# Designing a minibinder against a SnoaL-like protein

The target is a SnoaL-like domain-containing protein from Pseudomonadota.

Target sequence: MKLAKKSDAEILSIADPIMDNLMDASTAIDYERHVRDFTGRLKSVLSKERLEWICQDYQSTKGFFTKREFVAIFRRPESVAVVWKQGFSKQPGDFVAEMVLVQQDGKYLVDHVMIF

Starting binder: DERYRLAFTIRKVIRTLEELGEKLPDNEDARFLAEFYKELLEDYQGGDYSPEELKKLLSIVILTIFYFIAEERRRQ

The predicted pose of the binder on its target:
Amino acid sequence: MKLAKKSDAEILSIADPIMDNLMDASTAIDYERHVRDFTGRLKSVLSKERLEWICQDYQSTKGFFTKREFVAIFRRPESVAVVWKQGFSKQPGDFVAEMVLVQQDGKYLVDHVMIF
Amino acid sequence: DERYRLAFTIRKVIRTLEELGEKLPDNEDARFLAEFYKELLEDYQGGDYSPEELKKLLSIVILTIFYFIAEERRRQ
């Protein structure tokens, strides 16, 4: 069944573990693990050096990830955007975590991810 | 209709994100998101999203724009 036809719960059962991994890898500044589930396209635009800079920057200014809460899913025929609220340890308030998932050759891959 | 007005507003806001992407040529995220949101609305224009869902989308696009404005300033 295509991603877009799955329920919110089914999409989250796929998306949450992927997001958990890439966020844990971001905390550890572990590029190889961070990009584990990325599409080739996303890997090609995110270098190890760029990731290290991003991680060092947010860790110094916002701290570390805290609670993540589901907000919404937006569906296209071949992809979905999953949106959460994300907290950080040094800054009050909510940030937005957004991940675009695609299905390629029976695998679920990340085609976009950012927190803002 | 509220859905139609929201979709129209979201399209205008997406154009702002596209313009920011042009100012940030090495930043693929702005271009990716502008295209994703634009095609999302084209796929579902007049149909599949409630006004509440469209309000959430509008909020997300606006926050995306503020993020990239801040990124542009940091690069200067």
């Amino acid at each position: 069944m295509k991603l877009a036809k799955k329920s919110d719960a089914e999409i989250l059962s796929i998306a949450d573990p992927i997001m958990d991994n890439l966020m844990d890898a971001s905390t550890a500044i572990d590029y190889e693990r961070h990009v584990r589930d990325f599409t080739g396209r996303l890997k090609s635009v995110l270098s190890k050096e760029r990731l290290e800079w991003i991680c060092q920057d947010y860790q110094s200014t916002k701290g570390f990830f805290t609670k993540r809460e589901f907000v919404a899913i937006f569906r296209r025929p071949e992809s979905v955007a999953v949106v959460w609220k994300q907290g950080f340890s040094k800054q009050p308030g909510d940030f937005v975590a957004e991940m675009v998932l695609v299905q390629q050759d029976g695998k679920y891959l990340v085609d976009h991810v950012m927190i803002f | 209709d509220e859905r139609y007005r929201l979709a129209f507003t979201i399209r205008k806001v997406i154009r702002t994100l596209e313009e920011l992407g042009e100012k940030l040529p090495d930043n693929e995220d702005a271009r990716f998101l502008a295209e994703f949101y634009k095609e999302l609305l084209e796929d579902y224009q007049g149909g599949d999203y409630s006004p509440e869902e469209l309000k959430k989308l509008l909020s997300i696009v606006i926050l995306t724009i503020f993020y990239f404005i801040a990124e542009e300033r940091r690069r200067q």

Every structure we discuss, and every gain, loss or unchanged result, is computed rather than measured.

## 1. E28F

We begin with E28F, which is predicted to diminish binding sharply. In the parent sequence, E28 on the binder's second helix rests against target V45. A phenylalanine might seem a natural partner for valine, but the variant has no reliable bound pose. Perhaps the ring is too bulky, or the acid matters.

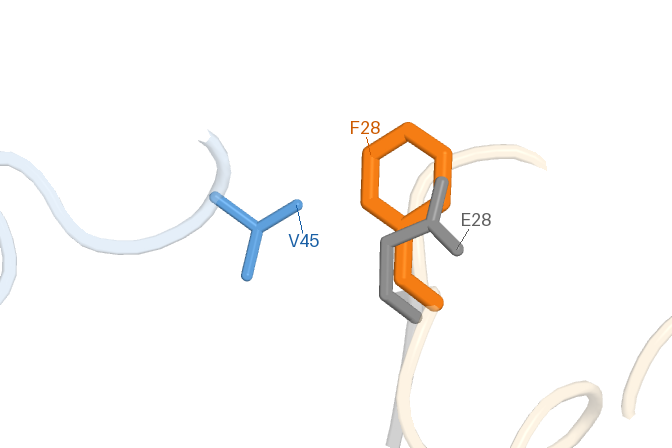
E28F beside target V45, with the old side chain gray, the new one orange and the target blue. In every panel, a dashed line is a polar contact in that particular model; some don't hold up in repeat predictions, and the text doesn't count them.

## 2. E28W and F36L

Pairing E28W with F36L gives a large predicted loss. Tryptophan brings a bigger ring to the spot beside target V45, while leucine removes the ring that lies against target R76, A81 and V100. The complex cannot be modelled with confidence, and we cannot divide the blame.

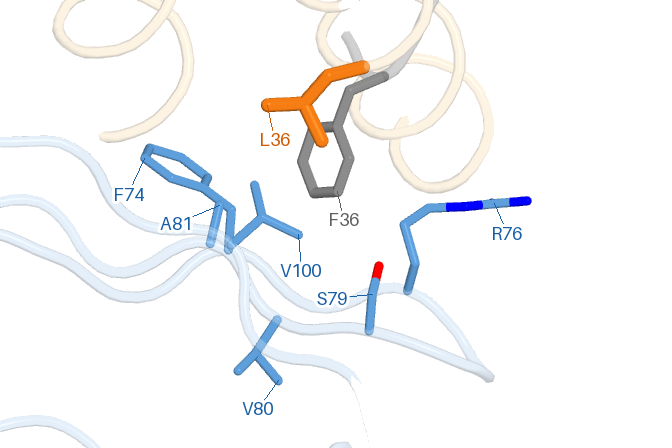
F36L with target F74, R76, S79, V80, A81 and V100.

## 3. F36E

F36E is expected to hurt badly. Glutamate could in principle pair with target R76, yet no dependable pose emerges. Putting a charge against the target's nonpolar A81 and V100, in place of a broad ring, is probably costly.

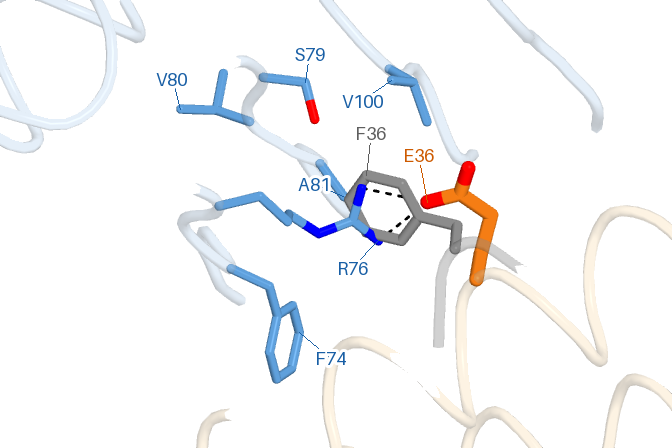
F36E with target F74, R76, S79, V80, A81 and V100.

## 4. I60V

On the third helix, I60V brings a steep predicted loss. Valine still touches target F74 and V83, though with one carbon fewer it may fill the space less well. Elsewhere, binder D43 and Y44 let go of target P77 and R75, while binder D29 gains a hydrogen bond to target H112 and binder K56 meets target F74. These mixed shifts don't readily explain so large an effect.

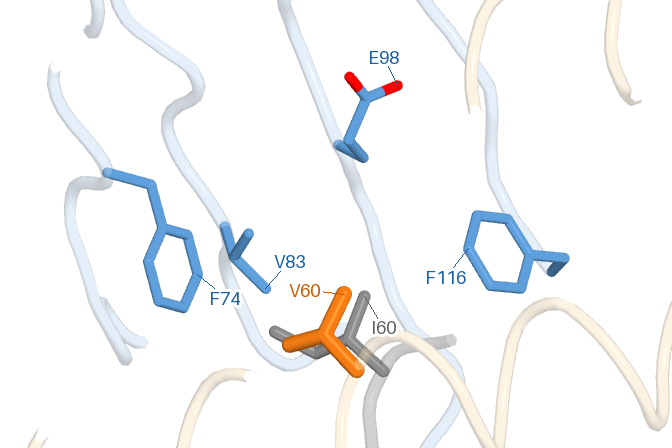
I60V with target F74, V83, E98 and F116.

## 5. K56W

K56W is predicted to diminish binding greatly. This third-helix lysine only grazes target V71, A72 and F74. Tryptophan might enlarge that contact, but it leaves us without a trustworthy pose, possibly because the rigid ring lacks room.

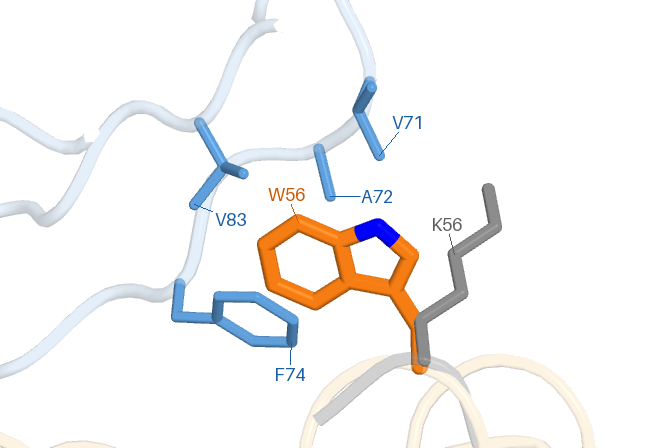
K56W laid onto the parent's pose, with target V71, A72, F74 and V83.

## 6. D43V

With D43V, the predicted loss is large. The second-helix aspartate forms a salt bridge with target R76 and touches target P77. Valine cannot pair with arginine, and its branching suits helices poorly. Either could explain why no convincing pose is found.

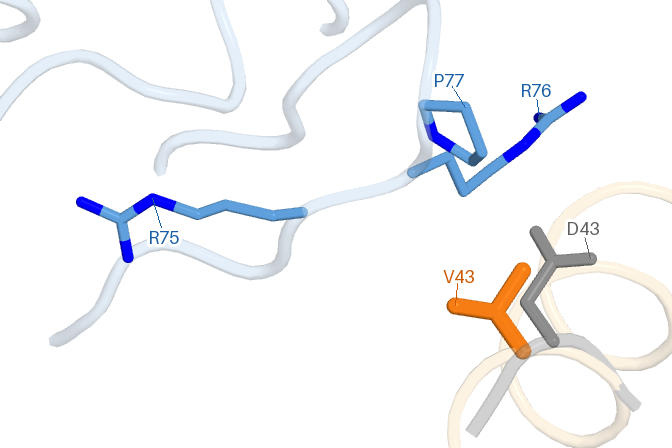
D43V with target R75, R76 and P77.

## 7. D43G

At the same position, D43G is expected to hurt. Glycine makes no lasting contact, so the bridge to target R76 disappears, and binder Y44 loses its hold on target R75. Taken with valine, this suggests that the negative charge matters.

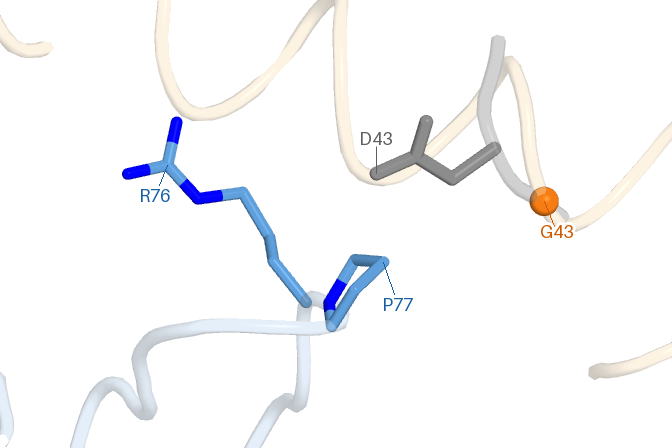
D43G with target R76 and P77.

## 8. L33V

L33V is expected to hurt considerably. Leucine reaches from the second helix to target H112, whereas the valine variant yields no credible pose. Shorter and less comfortable in a helix, valine may compromise both reach and local structure.

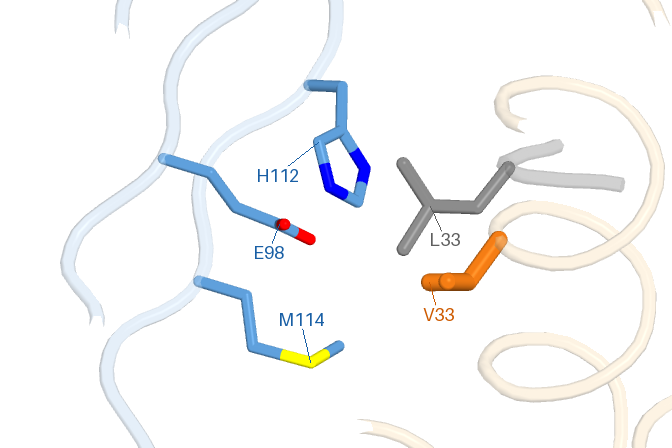
L33V with target E98, H112 and M114.

## 9. F36Y

F36Y is predicted to boost binding. Tyrosine keeps the ring's contacts with target R76, A81 and V100, and adds contact and a hydrogen bond with target S79. That added polar link probably explains the gain, which comes even though binder D43 loses target P77 and binder Y44 loses target R75. This variant becomes the parent sequence.

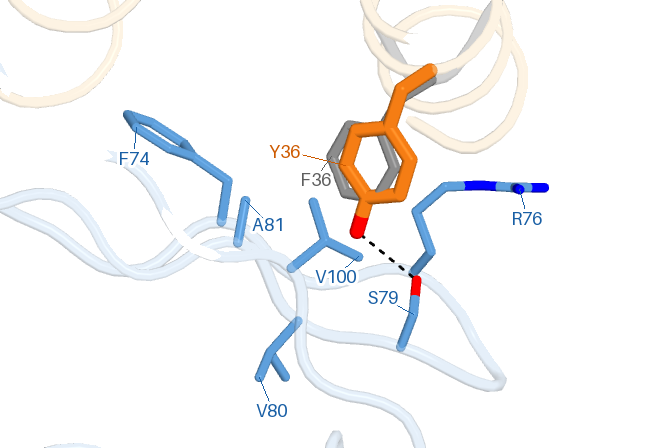
F36Y with target F74, R76, S79, V80, A81 and V100.

## 10. D43E

D43E yields a predicted gain. Glutamate preserves the salt bridge to target R76 and also nestles against that arginine and target P77. Its extra carbon seems to add reach while keeping the charge that valine and glycine lack. Binder E28 also picks up a salt bridge with target R41. We carry D43E forward.

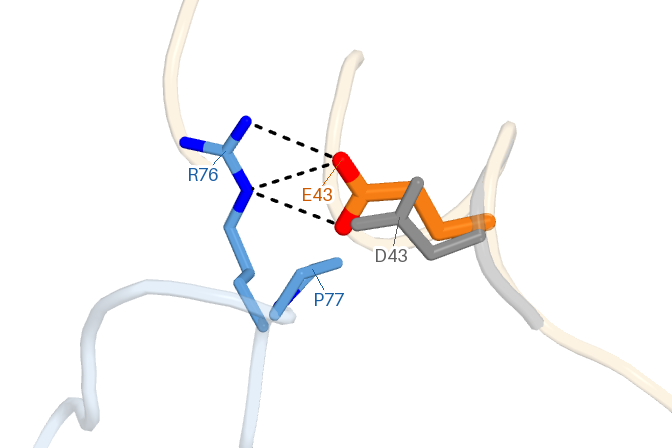
D43E with target R76 and P77.

## 11. Y49Q and T64I

Together, Y49Q and T64I are expected to help. In the binder's loop, Y49 touches target F74 and hydrogen-bonds to the backbone of target R75. Glutamine does neither, but binder Y44 takes over both roles. On the third helix, isoleucine keeps threonine's contact with target F116, offering that ring a more hydrophobic partner.

Meanwhile, binder D29 trades packing for a hydrogen bond with target H112, and binder L33 and Y36 lose target M114 and A81, respectively. Neither replacement is tested alone, so the credit goes to the pair, and both join the parent sequence.

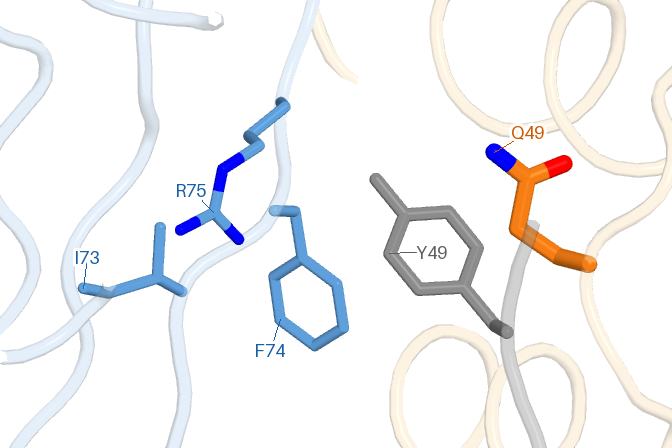
Y49Q with target I73, F74 and R75.

## 12. V61A

For V61A we see a predicted gain. Neither side chain at this third-helix position makes steady contact with the target, and the only addition is binder D29 settling against target H112 again. The contacts explain little here, though alanine may help by favoring the helix. We keep the replacement.

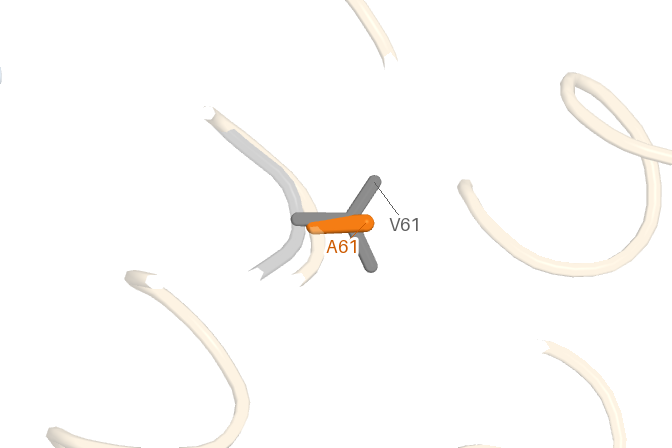
V61A, with no target residue close enough to draw.

## 13. E28D and R73K

Combining E28D with R73K leaves predicted binding about the same. Both preserve charge. Aspartate still meets target V45, and binder position 73, on the third helix, has no steady target contact either way. Binder D29 loses its packing against target H112, at no evident cost. The parent sequence stands.

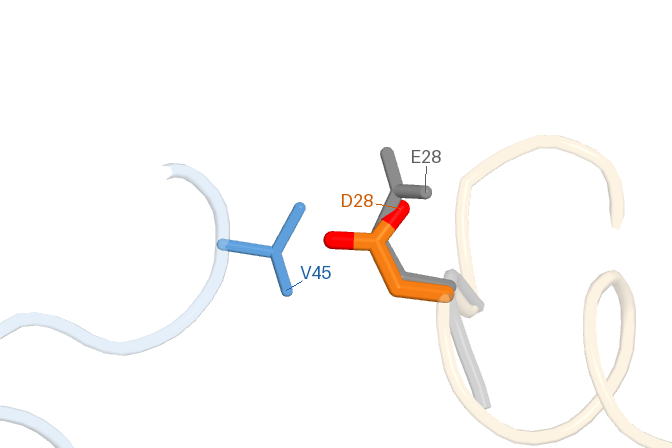
E28D beside target V45.

## 14. E28D

On its own, E28D is expected to be roughly neutral. The shorter acid maintains the contact with target V45. Since phenylalanine fares so poorly here, the position seems to prefer a modestly sized acid, with some freedom in length. We stay with glutamate.

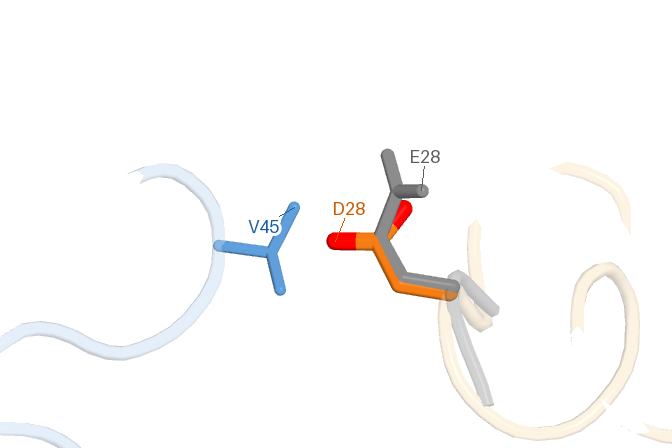
E28D as a single replacement, beside target V45.

## 15. F32L

F32L is predicted to diminish binding. From the second helix, phenylalanine spans target R41, V100, D111 and H112, while leucine only brushes R41 and H112. Binder L33 gains target M114, and binder K56 loses target A72. Hydrophobicity alone appears insufficient without the ring's broad face, so F32 stays.

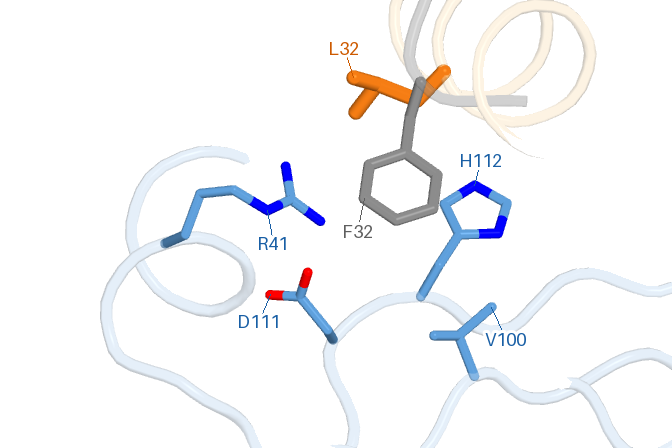
F32L with target R41, V100, D111 and H112.

## 16. L63A

L63A makes little predicted difference. In the current parent sequence, this third-helix leucine only skims target V96 and F116, and alanine still skims F116, so there is probably little to lose. Binder D29 and K56 also give up packing against target H112 and A72. We retain leucine.

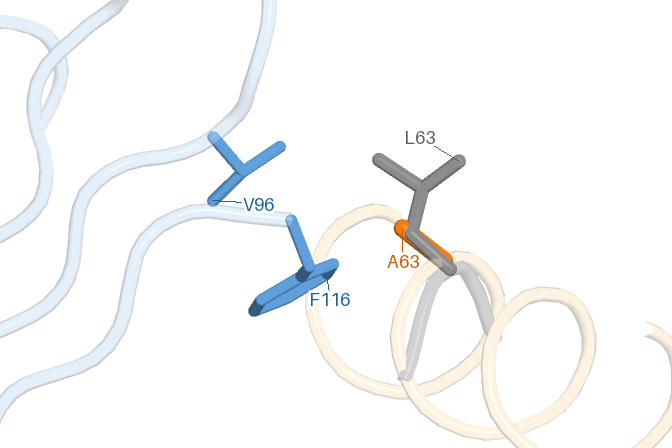
L63A with target V96 and F116.

## 17. R11N

R11N is expected neither to help nor to hurt appreciably. On the first helix, neither arginine nor asparagine holds a contact with the target. A salt bridge appears between binder E28 and target R41 without a clear benefit, and the parent sequence is unchanged.

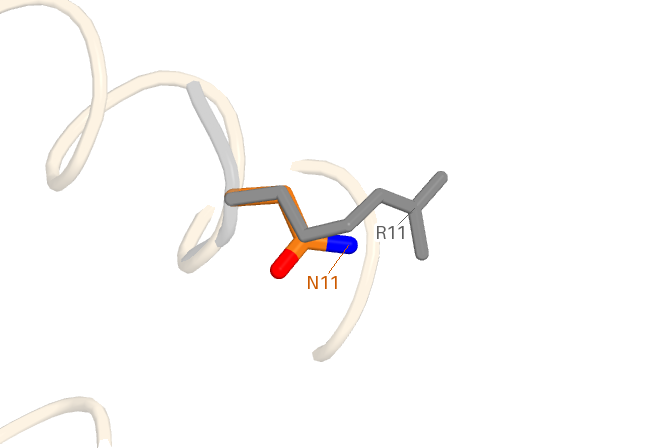
R11N, with no target residue near enough to show.

## What this target wants

The best design is variant 12, carrying F36Y, D43E, Y49Q, V61A and T64I. It is predicted to bind far better than the starting design, with a confidently modelled interface.

Final binder: DERYRLAFTIRKVIRTLEELGEKLPDNEDARFLAEYYKELLEEYQGGDQSPEELKKLLSIAILIIFYFIAEERRRQ

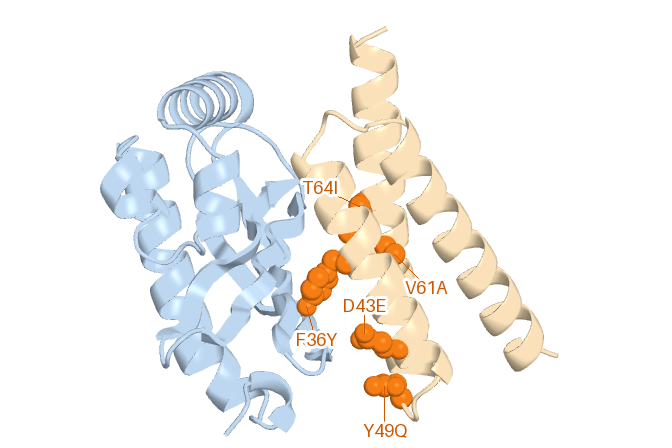
The whole final complex, with the target pale blue, the binder pale orange and side chains that differ from the start as orange spheres.

The binder's second and third helices carry the interface, largely against the target's strands. On the second helix, the predictions favor aromatic rings at 32 and 36: phenylalanine across target R41, V100, D111 and H112, and tyrosine where it can hydrogen-bond to target S79. They favor leucine at 33, against target H112, and acids at 28 and 43, with glutamate at 43 joining binder E39 in pairing with target R76.

On the third helix, they favor isoleucine at 60, against target F74 and V83. Binder L40, Y44 and L57 also gather around target F74, while binder I64, Y67 and F68 cover target M114 and F116, although their individual contributions are not isolated. Alanine is preferred to valine at binder position 61, which makes no steady contact.

Finally, the predictions argue against bulky rings at binder positions 28 and 56, shorter side chains at 32, 33 and 60, an acid at 36, and losing the acid at 43.